Q: The target is the SPOC domain of mouse RNA-binding protein 15: VAASSPKLCLAWQGMLLLKNSNFPSNMHLLQGDLQVASSLLVEGSTGGKVAQLKITQRLRLDQPKLDEVTRRIKVAGPNGYAILLAVPGSSDSRSSSSSATSDTAASTQRPLRNLVSYLKQKQAAGVISLPVGGNKDKENTGVLHAFPPCEFSQQFLDSPAKALAKSEEDYLVMIIVRAK

The starting design is a 93-residue minibinder: NNSNYNGYYKIKAVLKDPDGTPLVDAEIEASNLREMLYKLKELRDYVYYKAMKASPKIQKLLFKFSMKISDQIDEVIEKIKELEEKGGGEEEQ

Folding the sequences together gives this model.
Amino acid sequence: VAASSPKLCLAWQGMLLLKNSNFPSNMHLLQGDLQVASSLLVEGSTGGKVAQLKITQRLRLDQPKLDEVTRRIKVAGPNGYAILLAVPGSSDSRSSSSSATSDTAASTQRPLRNLVSYLKQKQAAGVISLPVGGNKDKENTGVLHAFPPCEFSQQFLDSPAKALAKSEEDYLVMIIVRAK
Amino acid sequence: NNSNYNGYYKIKAVLKDPDGTPLVDAEIEASNLREMLYKLKELRDYVYYKAMKASPKIQKLLFKFSMKISDQIDEVIEKIKELEEKGGGEEEQ
């Protein structure tokens, strides 16, 4: 039997949201601690897994901001961050177009590349405060930055990750850093 | 871009948490649109970095405020483009 399989771990499935559009996405661990992702990608009110991640802020990128994200990763240490590759997902609906034209298709479902193009046009990363829904006095908090393909974000892609991305325009690099 | 967009510009940026504690209390004054743009970008960055250190509820307020500043930045950029496209003709009577 083969010694190991160099597959990327699936860390999250769901919808990224921007305004009235949703973007089915799968996120795979590239680097860091999977527990950071699993503990923060939750609904803050219930603790359950979050199905939708709403990008409500955008951060115009320049070198000082990229340097700050890099510094925060280093300060957080190996147990304090996670970097994920977001690629197009499907709602288990590869055959759903054959099932029915019901309302299961979100009213403004769009391919992930549209979100990528938006962030590129704004020269920005998406920003999400985690967990979703907020926490009372919670110690388990963090910030997710969603980067479009760019020199900064591409530094985290090794060969397996590039194969998974399949297209230079169909991915985001998600950097989650725990507040503590 | 020496269009006739000189003038006096002033923006008061105030954000308080739900308890009334001041989170941002800044006043930006500029004599032209490009100076206003620069100062708005500085304010946006200040708010972003403040948010990165804040508790979750405060962080959300600060990120939302930073977005409002980004919208103002976009408005100033569009105004600068408009003036440069017109060649800086007189807009006022």

How does it sit on the target?

A: It has no reliably predicted position, so its contacts cannot be assigned. All structures here, and all gains, losses and ties, are computed rather than measured.

Q: What does Y48Q, in the binder's first helix, do?

A: It is predicted to destabilize the complex. An aromatic ring gives way to a smaller amide, but neither version docks convincingly enough to show why that matters.

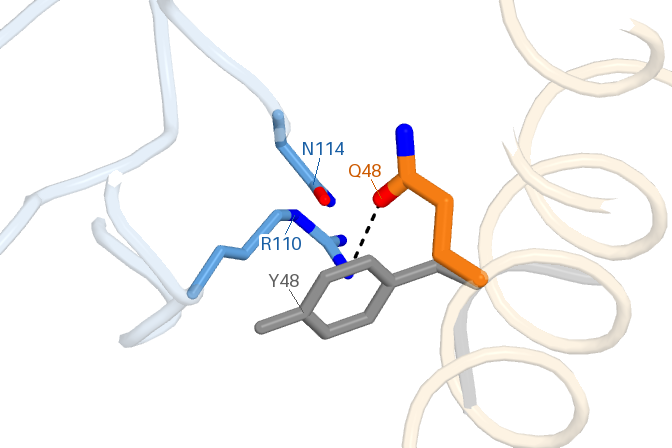
Y48Q near target R110 and N114, with the old binder overlaid on the new pose, the old side chain gray, the new one orange and target residues blue. The close-ups each come from a single predicted structure, whose polar contacts are dashed; the text follows the consensus of the predictions, so the two can differ.

Q: And M67H with D71W, in the second helix?

A: Predicted affinity falls relative to the start. The placement remains uncertain, and the effects of the two mutations cannot be separated.

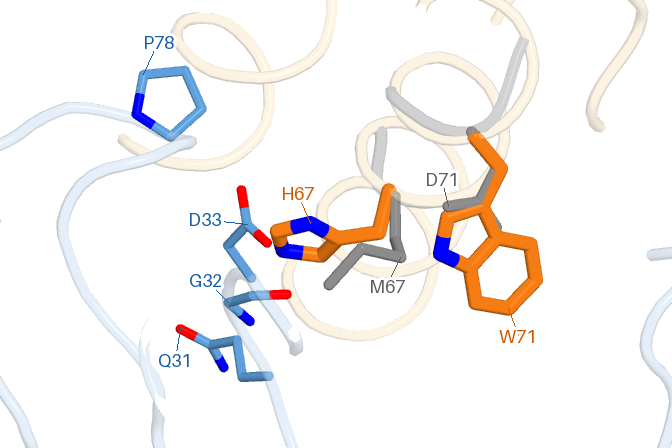
M67H and D71W near target Q31, G32, D33 and P78, with the old binder overlaid on the new pose.

Q: What about Y49D?

A: This is predicted to destabilize the complex. It replaces a ring on the first helix with a negative charge, but there are no dependable contacts to explain the result.

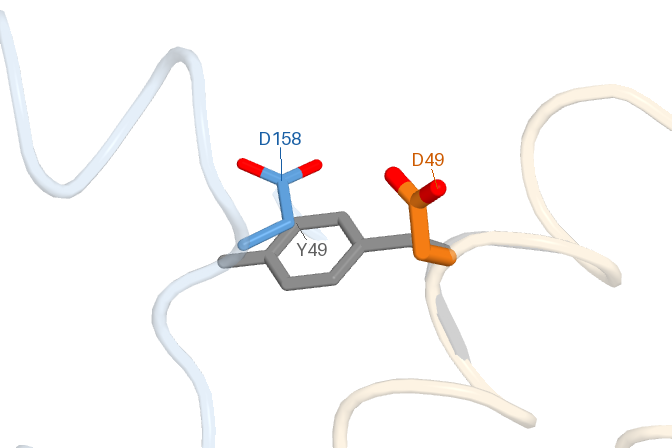
Y49D near target D158, with the old binder overlaid on the new pose.

Q: What if D74A removes a charge from the second helix?

A: Predicted affinity falls, again without a trustworthy pose to interpret. The starting design remains the current lead.

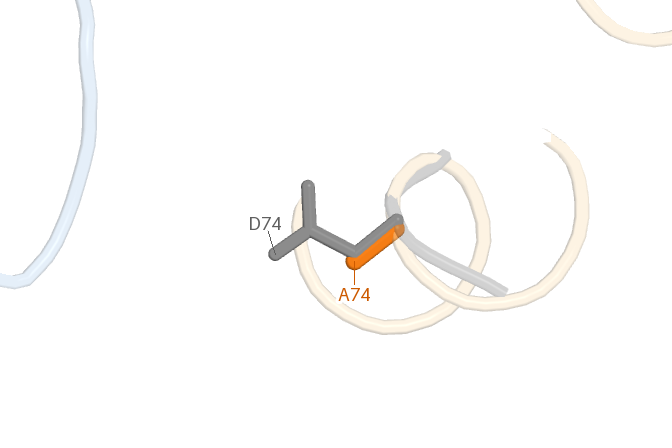
D74A, with the old binder overlaid on the new pose and no target residue near enough to draw.

Q: How do Q59R and Q93N fare together?

A: The modelled interface improves, and the binder now takes a well-defined position. R59, on the second helix, hydrogen-bonds to target S129 and the backbone of G142, and rests against V143. Binder N93, in a loop, makes no lasting contact. Arginine's reach and hydrogen-bond donors make it the likelier contributor, although no variant isolates it. Both mutations carry forward.

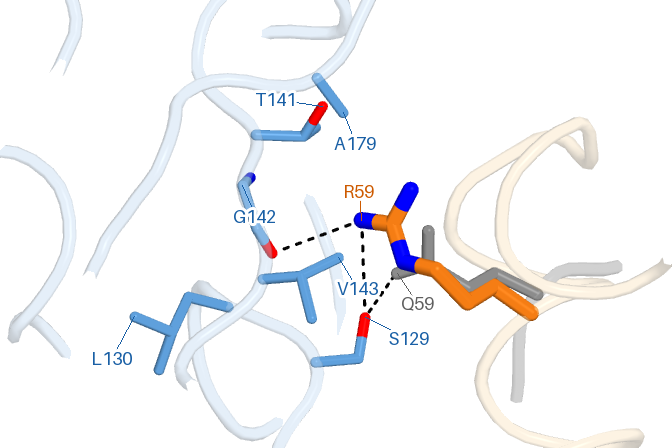
Q59R among target S129, T141, G142 and V143.

Q: K41R keeps the positive charge. What is its effect?

A: Predicted affinity rises sharply, and R41 joins the current lead. Both side chains put a positive charge on the first helix near target R60, but arginine also lies against that residue. Its flat guanidinium group may allow stacking that offsets the repulsion. The gain comes even though binder Y48 loses contact with target K65.

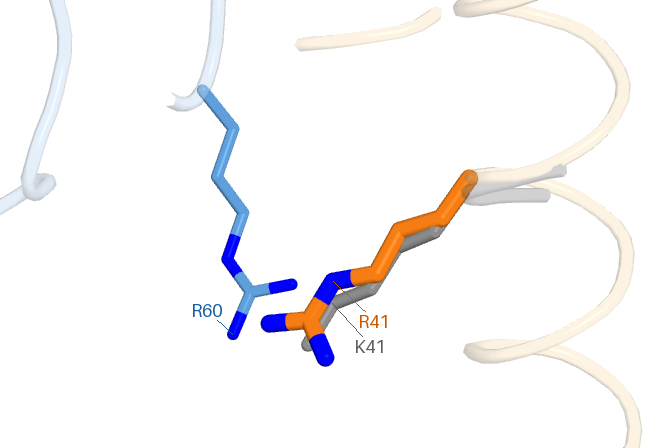
K41R beside target R60.

Q: What happens with R44Y, one turn along?

A: The modelled interface deteriorates. R44 holds a like charge near target R58, whereas tyrosine fits against target Q57, R58 and L59, hydrogen-bonding to Q57 and the backbones of the other two. Binder S70 gains hydrogen bonds to target R58, and binder Y48 regains target K65.

However, binder R41, Y48 and Y49 lose their packing with target R60, Q57 and K65, respectively. Making room for the ring may cost more than its contacts return. The current lead keeps R44.

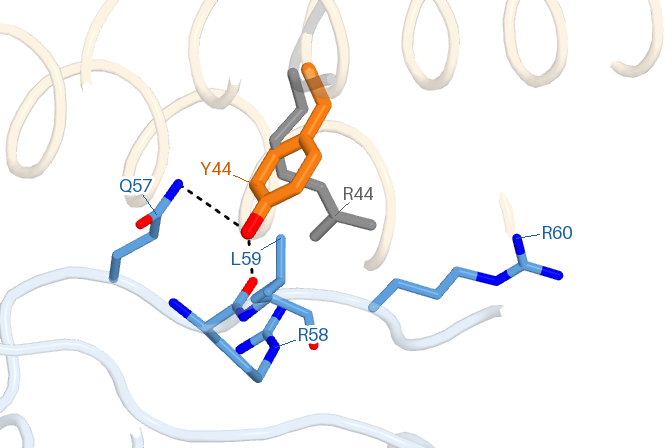
R44Y alongside target Q57, R58, L59 and R60.

Q: And P56N combined with S66Y?

A: Predicted affinity falls steeply, and the binder loses its defined placement. In the current lead, both residues are on the second helix: P56 nestles against target loop residues N135 and T141, while S66 touches and hydrogen-bonds to target Q57. Losing proline's rigid ring or crowding serine's small site could each be responsible.

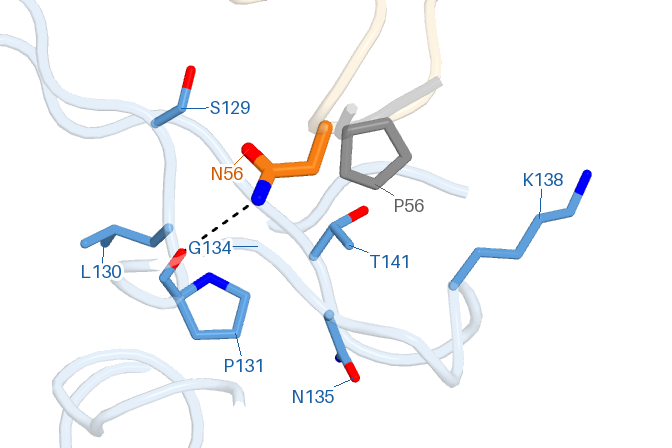
P56N near target P131, G134, N135, K138 and T141.

Q: What does Y48S do to the current lead?

A: It is predicted to destabilize the complex severely, leaving no reliable pose. Y48 lies against target Q57 and L59 and hydrogen-bonds to H145. Serine keeps a hydroxyl but has neither the reach nor the ring. Together with Y48Q, this suggests that a polar group alone cannot replace tyrosine here.

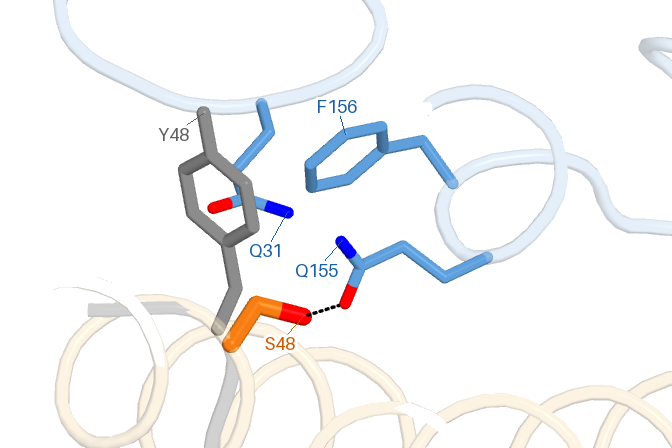
Y48S near target Q31, Q155 and F156, with the old binder overlaid on the new pose.

Q: How about G87E, toward the end of the second helix?

A: Predicted affinity is essentially unchanged. Neither residue engages the target consistently, which fits a neutral result, and G87 stays.

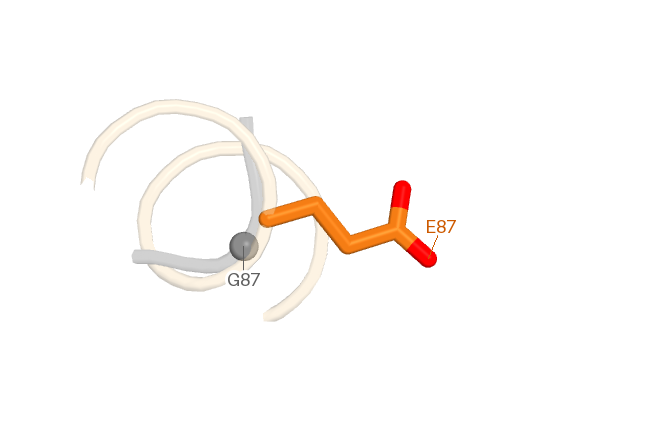
G87E, with no target residue near enough to draw.

Q: What comes of R59I with K60L?

A: The modelled interface deteriorates greatly, and the docking becomes uncertain. In the current lead, R59 hydrogen-bonds to target S129, T141 and the G142 backbone. Binder K60 leans on target S129 and bonds to the backbone at P131 and G133. Hydrophobic side chains cannot supply those bonds, which probably explains the loss, though each mutation's share is unknown.

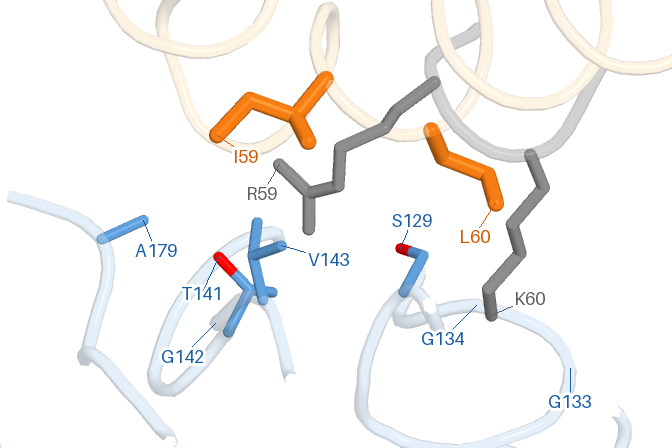
R59I and K60L near target S129, G133, T141, G142 and V143.

Q: What about R44Q?

A: It is predicted to stabilize the complex substantially, and it enters the current lead. Glutamine only grazes target R58, and binder Y48 loses its packing with target Q57, so added contact does not explain the gain. Relief of repulsion from R58 is more plausible. Tyrosine also removes the charge, but glutamine does so without the bulky ring.

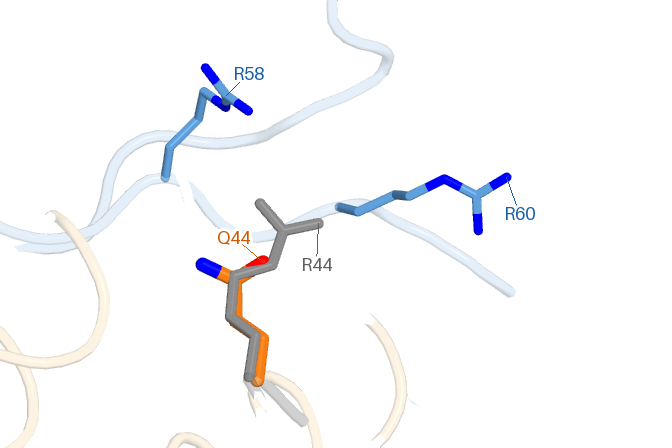
R44Q near target R58 and R60.

Q: And glutamine on the second helix, as D71Q?

A: Predicted affinity falls sharply. D71 forms a salt bridge with target K19, while neutral Q71 finds no stable partner. Binder R41, R59 and F63 also lose packing with target R60, S129 and T56, respectively, and new contacts from binder Y48, Y49 and M52 evidently do not compensate. The salt bridge may help hold the wider interface in register. D71 stays.

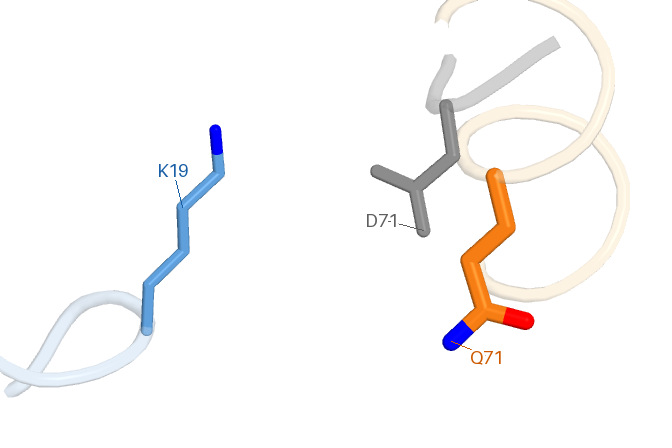
D71Q beside target K19.

Q: How does R41F compare?

A: The modelled interface deteriorates slightly, so R41 is retained. Phenylalanine still rests against target R60, now without the like charge. Binder Q44 and S70 gain hydrogen bonds to the target R58 backbone, and binder Y48 gains packing with target H145. These contacts do not explain the small loss. Still, lysine, arginine and phenylalanine taken together suggest that a flat group against R60 matters more than avoiding its charge.

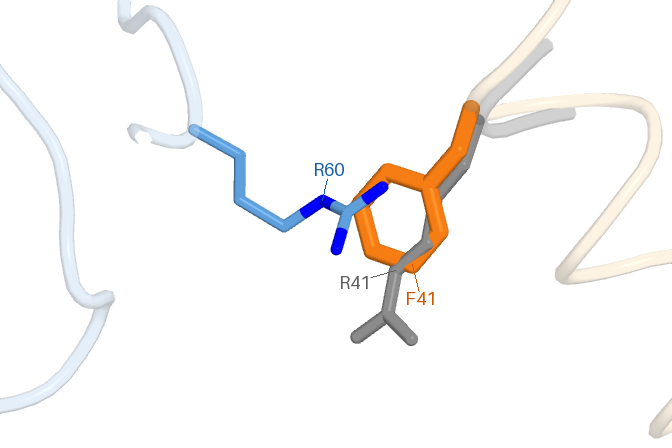
R41F beside target R60.

Q: What if Q44A shortens that side chain?

A: Predicted affinity holds about level, and the current lead keeps Q44. A glancing contact with target R58 gives way to one with Q57. Binder Y48 gains packing with target Q57 and H145, and binder S70 bonds to the target R58 backbone, without net benefit. Glutamine's amide thus seems dispensable, supporting the idea that this position mainly needs to avoid positive charge and bulk.

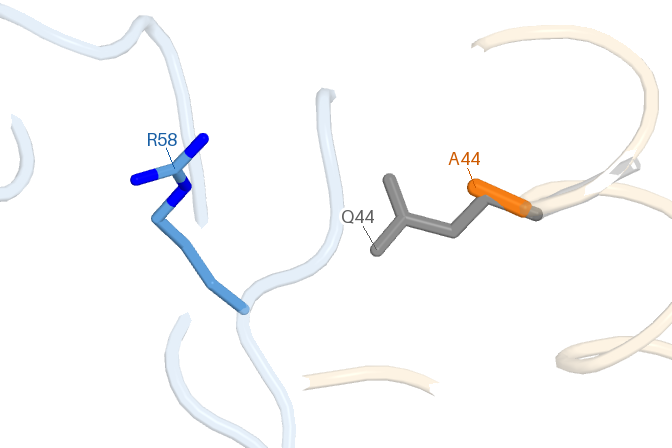
Q44A near target R58.

Q: What does the charge reversal K64E do?

A: The modelled interface is about as good as before. Either residue, on the second helix, only brushes target T56. Binder D45 gains a salt bridge with target R60, and the backbone of binder M52 bonds to target R72, but neither brings an evident advantage. K64 stays.

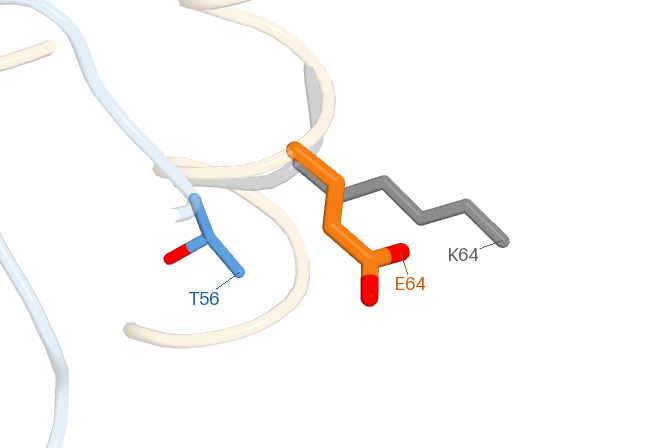
K64E near target T56.

Q: Which variant is best overall?

A: The one carrying K41R, R44Q, Q59R and Q93N, with a well-defined modelled interface and predicted affinity far above the start: NNSNYNGYYKIKAVLKDPDGTPLVDAEIEASNLREMLYKLRELQDYVYYKAMKASPKIRKLLFKFSMKISDQIDEVIEKIKELEEKGGGEEEN

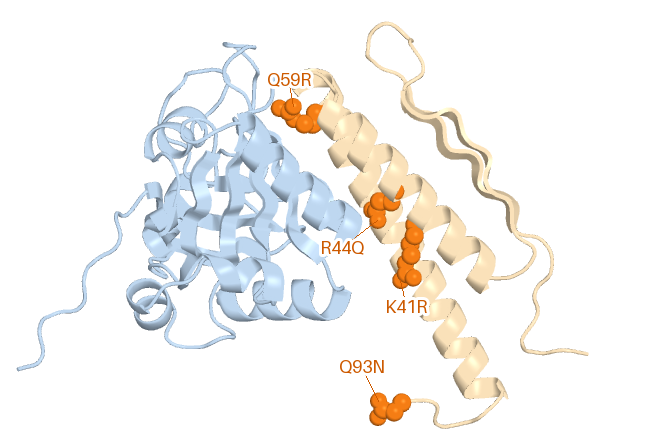
The whole final complex, with the target pale blue, the binder pale orange and the side chains that differ from the start as orange spheres.

Q: What does this target want from a binder?

A: The predictions favor two helices that combine aromatic and hydrophobic packing with specific polar anchors. Binder Y48 offers a ring to target L59 and K65 and a hydrogen bond to H145. Binder M52 meets target R72, V143 and H145; binder F63 covers target T56, Q57, V127 through S129 and V143; and binder M67 lies along target I55 through R58. These last three roles rest on modelled contacts, since none is mutated alone.

Around them, the predictions favor long hydrogen-bond donors, binder R59 and K60, facing target S129 and the adjoining loop. They also favor acids: binder D71 for target K19, binder D74 for target R58 and K122 and, on contacts alone, binder D45 for target K65. Binder position 41 does best with arginine against target R60, and position 44 with a modest, neutral residue such as glutamine or alanine.

They disfavor arginine or tyrosine at 44, losing the tyrosines at 48 and 49, and neutralizing D71 or D74. On the evidence of paired mutations, they also argue against making 59 and 60 hydrophobic or enlarging the compact P56 and S66.